The nanobody in this design covers a patch of methylglyoxal synthase where the start of the chain lies beside several helices, short stretches of strand and their connecting loops. The surface mixes hydrophobic side chains with polar groups and exposed backbone.

Target: MDVRMALVAHDAAKATMLSLASEYMDVLRTCRVCATRTTGKLLSERLALDVECLHSGPRGGDIQIAARIAGGLIDALIFLRDPLAAHPHQADVSALLRLSDLANVVCATNEATARVVLDALRCARTAGA

Starting nanobody: QVQLVESGGGPVEAGGSLRLSCAASGRISSTLDYAWFRQAPGKEREFLSVLKGIFGSTSIADSVKGRFTMSRDPAKITVYLQMNGLKPEDTAVYYCAASSRNLGYLGGIPEEWDDWGQGTQVTVSS

Predicted structure:
Amino acid sequence: MDVRMALVAHDAAKATMLSLASEYMDVLRTCRVCATRTTGKLLSERLALDVECLHSGPRGGDIQIAARIAGGLIDALIFLRDPLAAHPHQADVSALLRLSDLANVVCATNEATARVVLDALRCARTAGA
Amino acid sequence: QVQLVESGGGPVEAGGSLRLSCAASGRISSTLDYAWFRQAPGKEREFLSVLKGIFGSTSIADSVKGRFTMSRDPAKITVYLQMNGLKPEDTAVYYCAASSRNLGYLGGIPEEWDDWGQGTQVTVSS
């Protein structure tokens, strides 16, 4: 079924996102995936994943995803970043996470949680539930 | 969009039980969320419960927690409201609603829901 999935990876976390998406391609192919521009290009070019690419983070991609969340158009979010890095778009990140909480989005902000979410989606798909 | 038909209402004595059904048809997806509301005469629609389509988890309003349970069938086209320990104050028209939008905490607001059934009357006598 078409779970509406948003993928965001900042900077060095893009390598982690690529590895994760590669391992869970069977799940991600069943989703309607959107991503910030550079994350989406990485996934589509390296893995041939069908991804709707939004703006890059610096050009407001995080806010585009936040707007979709506010409109109820996102079921799950995987958002990976380096917790030790400062980003010029901190306000955008804060808005995204607050709206994810308000919409009670299935949300992973680290790799361990992302694996739990993707495993759960894999099980739901195969169980026919 | 989604068509919803409630059934299973009717008269019941205080302390009794009823099971309401909501049959869905039309554009059904596995991520469609469902809710139950009720409206007593002269009152606003009251949120009772929500079932999230993505993993099937449910939330129940505090006012009926412990007495009401929401569930769905394996085919995900019918949802149920099991009502136990019914009281006269549970007398109302019960409505099923559905939304393809993930409403989160806004799901308690009736105006946010896209599709509604016609309602089924529950009347609890003492």

Numbering runs sequentially along each chain, not by an antibody scheme. All structures and binding outcomes here are computed, and none is measured. Each variant is compared with the template, the best design so far. Residues belong to the nanobody unless marked as the target's.

## Variant 1

What follows from swapping phenylalanine 55 to valine, arginine 101 to histidine and tyrosine 105 to histidine? In CDR2, Phe55 rests on target Val106, Ala120 and Leu121. In CDR3, Arg101 lies against target Gly72, while Tyr105 contacts target Leu102 and shares a backbone hydrogen bond with it.

Prediction: The variant ranks far worse, with no reliable pose. Valine may be too short for the hydrophobic patch, though any of the swaps could be responsible.

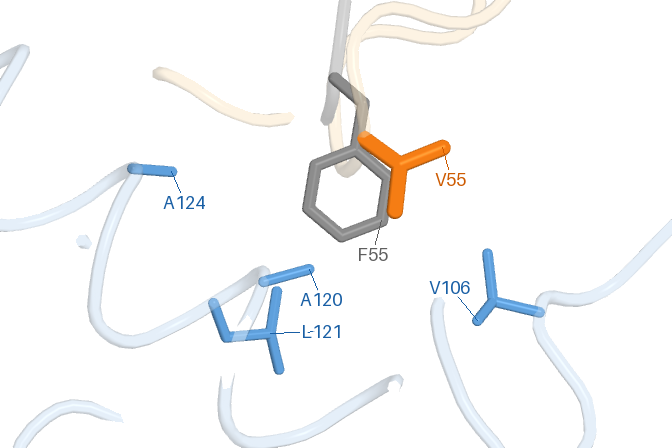
Phenylalanine 55 to valine beside target Val106, Ala120 and Leu121, with the old side chain gray, the new one orange and target residues blue. Each close-up shows one of several predicted models, with close polar atoms joined by dashes; a bond that most other predictions lack is treated as absent in the text.

## Variant 2

How about phenylalanine 55 to alanine, arginine 101 to tyrosine and leucine 103 to glycine? The first two hold the contacts just described, and Leu103 grazes target Leu102 and Ala103.

Prediction: This comes out far behind, without a settled placement. Alanine and glycine both remove hydrophobic surface, which plausibly contributes.

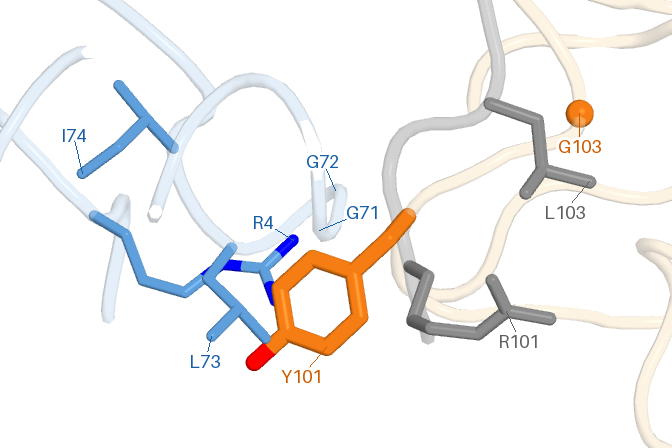
Arginine 101 to tyrosine and leucine 103 to glycine, laid onto the template's pose near target Arg4, Gly72 and Ile74.

## Variant 3

What of aspartate 33 to glutamine, lysine 52 to phenylalanine and leucine 106 to arginine? These sit in CDR1, CDR2 and CDR3 respectively, and none touches the target consistently.

Prediction: The variant ranks better and becomes the template. Phe52 settles against target Asn104, Arg106 hydrogen-bonds to the backbone of target Ala70, and Gln33 makes no lasting contact. Ile54 also reaches target Val106, while Tyr105 stops packing against target Leu102. The gain may come from bringing idle positions into the interface.

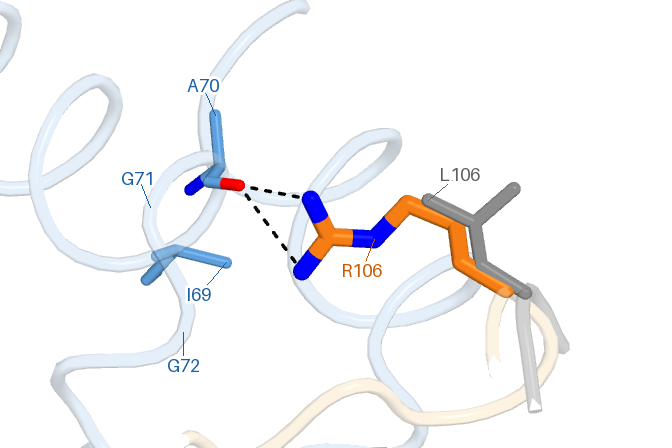
Leucine 106 to arginine beside target Ile69, Ala70 and Gly71.

## Variant 4

Where do serine 29 to asparagine, serine 100 to alanine and leucine 103 to phenylalanine lead? Ser29 brushes target Asp2, Ser100's backbone hydrogen-bonds to target Arg4, and Leu103 is marginally involved.

Prediction: Computed affinity is much lower, and no clear pose emerges. Alanine can make the same backbone bond, so the contacts offer little explanation.

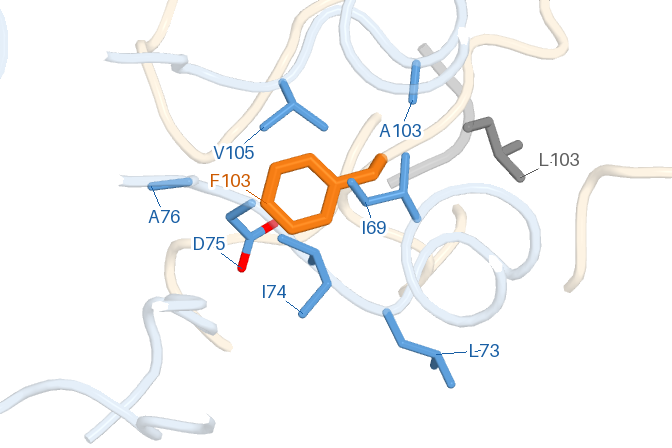
Leucine 103 to phenylalanine, overlaid on the template's pose near target Ile74, Ala103 and Val105.

## Variant 5

What if we swap threonine 31 to serine, serine 100 to proline, tyrosine 105 to arginine and glutamate 112 to alanine? Thr31 touches target Val3 and Asp75, and Ser100 bonds to target Arg4. Tyr105 now leans on target Asn104, keeping its backbone bond, and Glu112 has no regular partner.

Prediction: The set is expected to hurt badly, leaving the pose uncertain. Proline's rigid backbone could distort CDR3, among other possible causes.

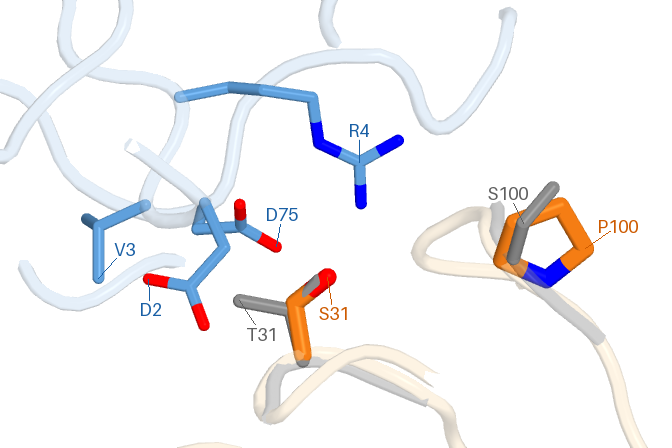
Threonine 31 to serine and serine 100 to proline, placed on the template's pose near target Val3, Arg4 and Asp75.

## Variant 6

How do phenylalanine 55 to leucine, glycine 56 to aspartate, arginine 106 to tryptophan and glycine 108 to valine fare? Phe55 covers its hydrophobic patch, Arg106 bonds to target Ala70, and neither glycine has a steady contact.

Prediction: These swaps come out ahead, giving the new template. Leu55 keeps phenylalanine's three partners, and Trp106 spreads across target Ala70, Leu99, Leu102 and Ala103. Asp56 and Val108 find no consistent partner. Burying that nonpolar surface under a broad ring is the likeliest benefit, although tryptophan is not tested alone.

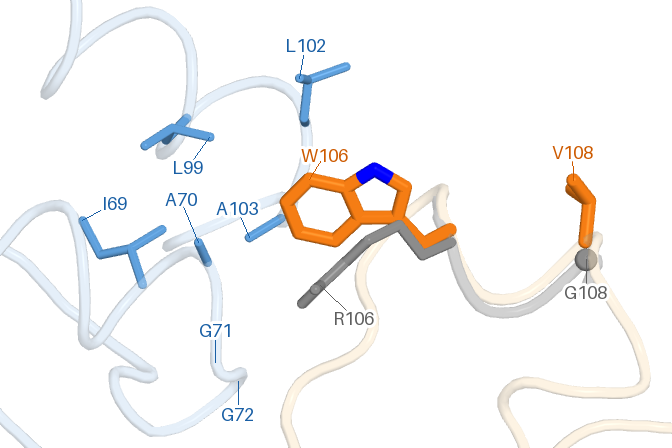
Arginine 106 to tryptophan and glycine 108 to valine, with target Ala70, Leu99, Leu102 and Ala103.

## Variant 7

What comes of phenylalanine 52 to tyrosine, serine 100 to phenylalanine, glycine 104 to leucine and tyrosine 105 to valine? Phe52 and Tyr105 both meet target Asn104, Ser100 bonds to target Arg4, and Gly104 skims target residues 102 to 104.

Prediction: They are computed to be strongly unfavorable, with no dependable pose. Added bulk at 100 and 104 might disrupt the loop.

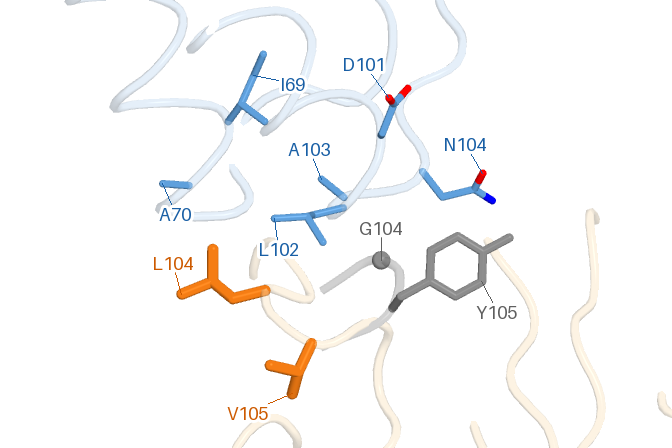
Tyrosine 105 to valine and glycine 104 to leucine, laid onto the template's pose by target Leu102, Ala103 and Asn104.

## Variant 8

And serine 30 to arginine, threonine 31 to isoleucine and arginine 101 to lysine? Ser30 now hydrogen-bonds to target Asp2, Thr31 touches target Val3, and Arg101 lies against target Gly72.

Prediction: The variant ranks much worse and cannot be placed with confidence. Arginine near aspartate and isoleucine near valine look chemically reasonable, so the cause is unclear.

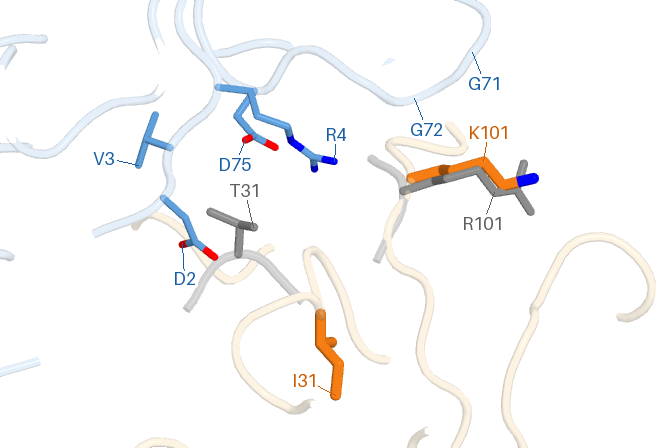
Threonine 31 to isoleucine and arginine 101 to lysine, overlaid on the template's pose near target Val3 and Gly72.

## Variant 9

What about serine 30 to tyrosine, isoleucine 54 to proline, leucine 103 to tyrosine and tyrosine 105 to isoleucine? Ser30 bonds to target Asp2, and Ile54 nestles against target Val3, Val106 and Leu121. Leu103 grazes target Leu102, Tyr105's backbone partner.

Prediction: Predicted affinity falls sharply, and the pose is unresolved. Proline may bend CDR2 away from its hydrophobic partners.

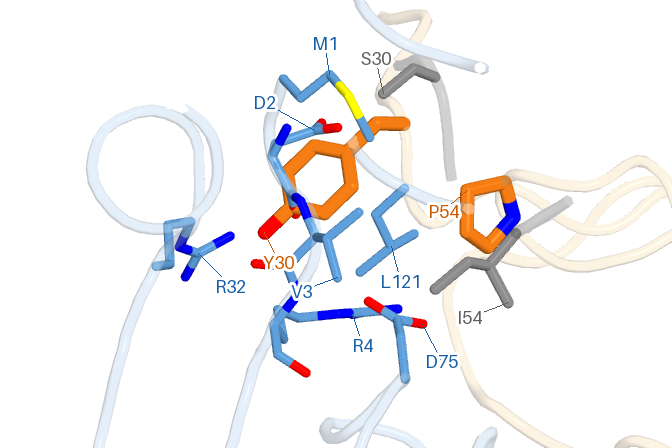
Isoleucine 54 to proline and serine 30 to tyrosine, placed on the template's pose near target Asp2, Val3 and Leu121.

## Variant 10

What happens with serine 30 to tyrosine, serine 100 to glutamine and glycine 104 to tryptophan? The serines bond to target Asp2 and Arg4 respectively, while Gly104 only skims the surface.

Prediction: This lands far behind the template. Tyr30 trades the hydrogen bond for contact with target Met1 and Val3, and Gln100 keeps the backbone bond. Trp104 lies on target Ala103 and Asn104, Asn102 gains packing against target Ala103, and Tyr105 loses target Asn104. Tryptophan may be displacing its neighbor, so new contacts need not mean a better fit.

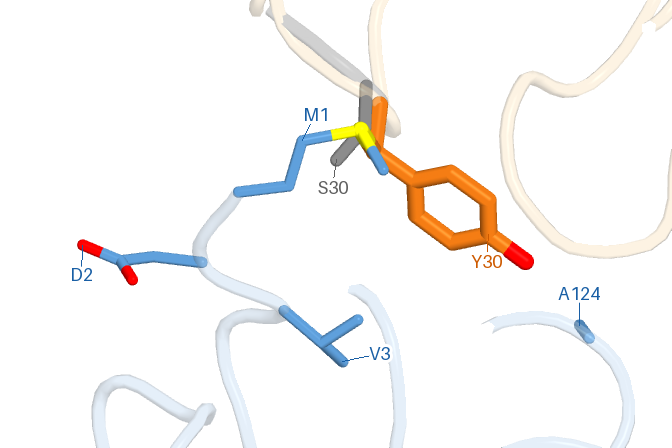
Serine 30 to tyrosine beside target Met1, Asp2 and Val3.

## Variant 11

How does the template respond to serine 30 to glycine, phenylalanine 52 to histidine, leucine 55 to isoleucine and glycine 104 to aspartate? Ser30 bonds to target Asp2, Phe52 and Gly104 adjoin target Asn104, and Leu55 covers the hydrophobic patch.

Prediction: The combination is expected to hurt greatly and yields no trustworthy pose. Losing serine's hydroxyl or placing a charge at 104 could each matter.

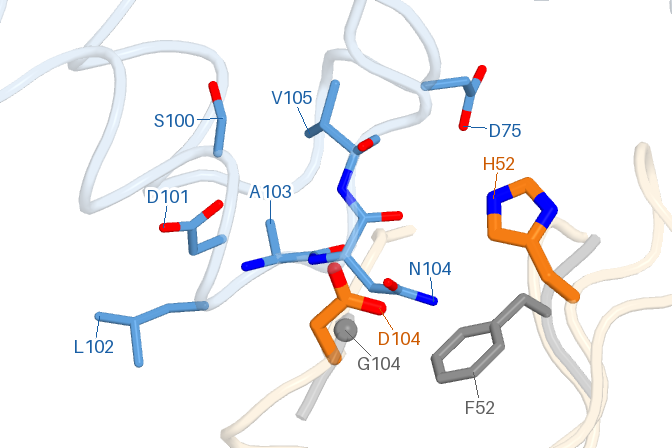
Glycine 104 to aspartate and phenylalanine 52 to histidine, laid onto the template's pose near target Asp101, Ala103 and Asn104.

## Variant 12

What follows phenylalanine 52 to glutamine, isoleucine 54 to valine, leucine 55 to phenylalanine and tryptophan 106 to arginine? Phe52 rests on target Asn104, Ile54 and Leu55 share target Val106 and Leu121, and Trp106 covers the site around target Leu99.

Prediction: The variant ranks far worse. Gln52 hydrogen-bonds to target Asn104, and Phe55 keeps leucine's partners. However, Val54 exchanges its hydrophobic neighbors for target Asp75, Arg106 merely brushes target Ala70 and Leu102, and Asn102 loses a bond to the backbone of target Ala103. Reduced nonpolar burial at 54 and 106 is a likely explanation.

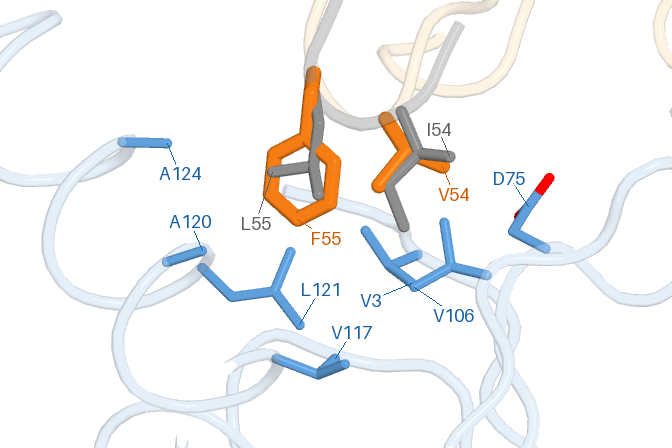
Leucine 55 to phenylalanine and isoleucine 54 to valine, with target Asp75, Val106 and Leu121.

## Variant 13

Next, what of serine 30 to threonine, phenylalanine 52 to tyrosine, isoleucine 54 to leucine and glycine 104 to arginine? Ser30 bonds to target Asp2, Ile54 sits among hydrophobic partners, and Phe52 and Gly104 border target Asn104.

Prediction: It comes out far behind, lacking a convincing pose. Three swaps are conservative, which casts suspicion on arginine without isolating it.

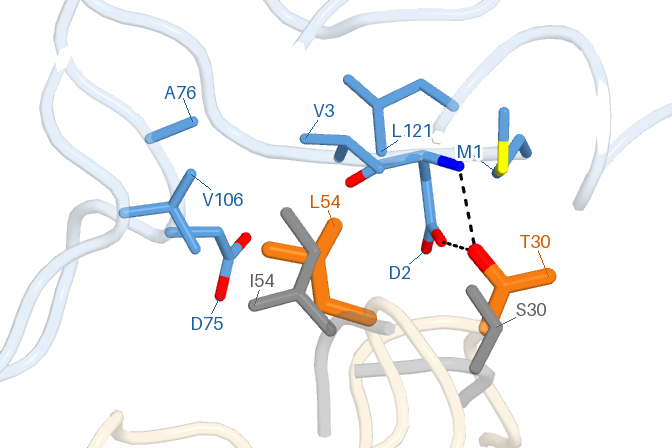
Isoleucine 54 to leucine and serine 30 to threonine near target Asp2, Val3 and Leu121.

## Variant 14

How about serine 29 to histidine, serine 30 to threonine, serine 100 to asparagine and glycine 104 to arginine? Ser29 brushes target Asp2, Ser30 bonds to it, Ser100 bonds to target Arg4, and Gly104 makes only glancing contact.

Prediction: Modelled affinity is much lower, with the placement in doubt. Every replacement of Gly104 so far accompanies a steep drop, suggesting that the loop needs its small size or flexibility.

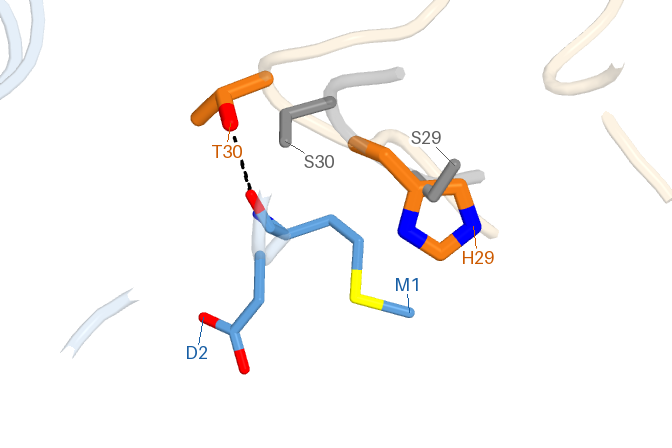
Serine 30 to threonine and serine 29 to histidine beside target Met1 and Asp2.

## Variant 15

What do serine 100 to threonine, asparagine 102 to lysine and tyrosine 105 to phenylalanine do? Asn102 sits against target Gly72 and hydrogen-bonds to the backbone of target Gly72, Ile74 and Ala103. Ser100 and Tyr105 supply backbone bonds on either side.

Prediction: The swaps are computed to be highly unfavorable, and no firm pose results. Lysine probably cannot reproduce the bonds of asparagine's compact amide.

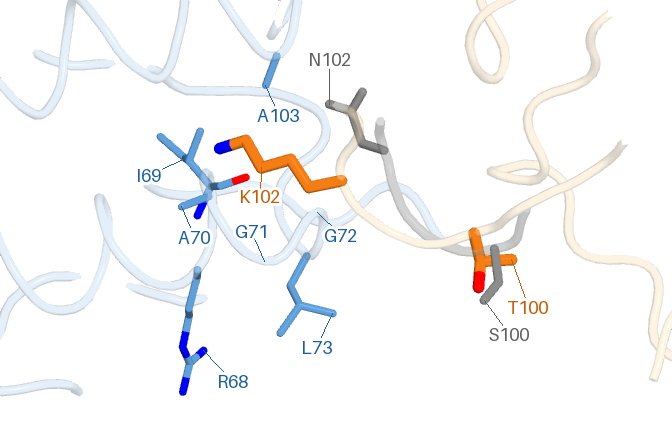
Asparagine 102 to lysine and serine 100 to threonine, overlaid on the template's pose near target Gly72 and Ala103.

## Variant 16

Where do isoleucine 54 to serine, leucine 55 to isoleucine, serine 100 to aspartate and leucine 103 to phenylalanine leave the design? Ile54 and Leu55 cover the hydrophobic patch, Ser100 bonds to target Arg4, and Leu103 grazes target Leu102.

Prediction: The variant ranks far worse, without a credible pose. Small, polar serine seems a poor match for Ile54's nonpolar surroundings.

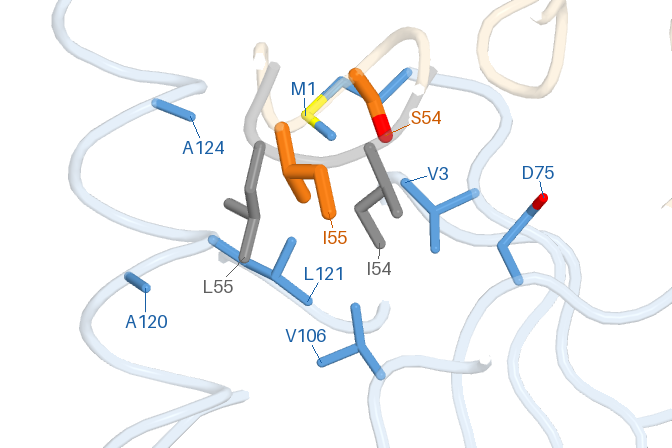
Leucine 55 to isoleucine and isoleucine 54 to serine, placed on the template's pose near target Val3, Val106 and Leu121.

## What the target wants

Variant 6 is the best design overall, carrying Gln33, Phe52, Leu55, Asp56, Trp106 and Val108. It ranks far better than the start, and its predicted interface is moderately confident.

Final nanobody: QVQLVESGGGPVEAGGSLRLSCAASGRISSTLQYAWFRQAPGKEREFLSVLFGILDSTSIADSVKGRFTMSRDPAKITVYLQMNGLKPEDTAVYYCAASSRNLGYWGVIPEEWDDWGQGTQVTVSS

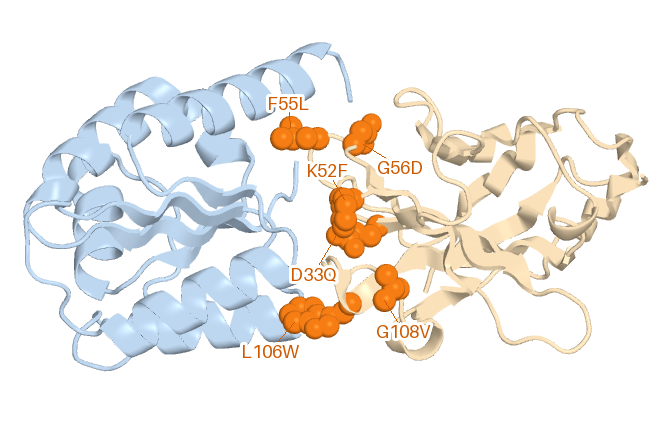
The final complex, with the target pale blue, the nanobody pale orange and side chains that differ from the start as orange spheres.

The predictions favor covering two hydrophobic patches. Ile54 and a sizeable nonpolar residue at 55, leucine or phenylalanine, suit the one around target Val106 and Leu121. Tryptophan at 106 suits the one formed by target Ala70, Leu99, Leu102 and Ala103, while Phe52 adds contact with target Asn104.

They also favor preserving CDR3's hydrogen bonds through Ser100, Asn102 and Tyr105, with Arg101 against target Gly72. In CDR1, small polar Ser30 and Thr31 meet target Asp2 and Val3.

Shrinking the hydrophobic anchors, introducing proline at 54 or 100, and replacing Ser100 or Gly104 all look best avoided. Because the swaps always come in groups, these predicted preferences are firmer for the combinations than for any single residue.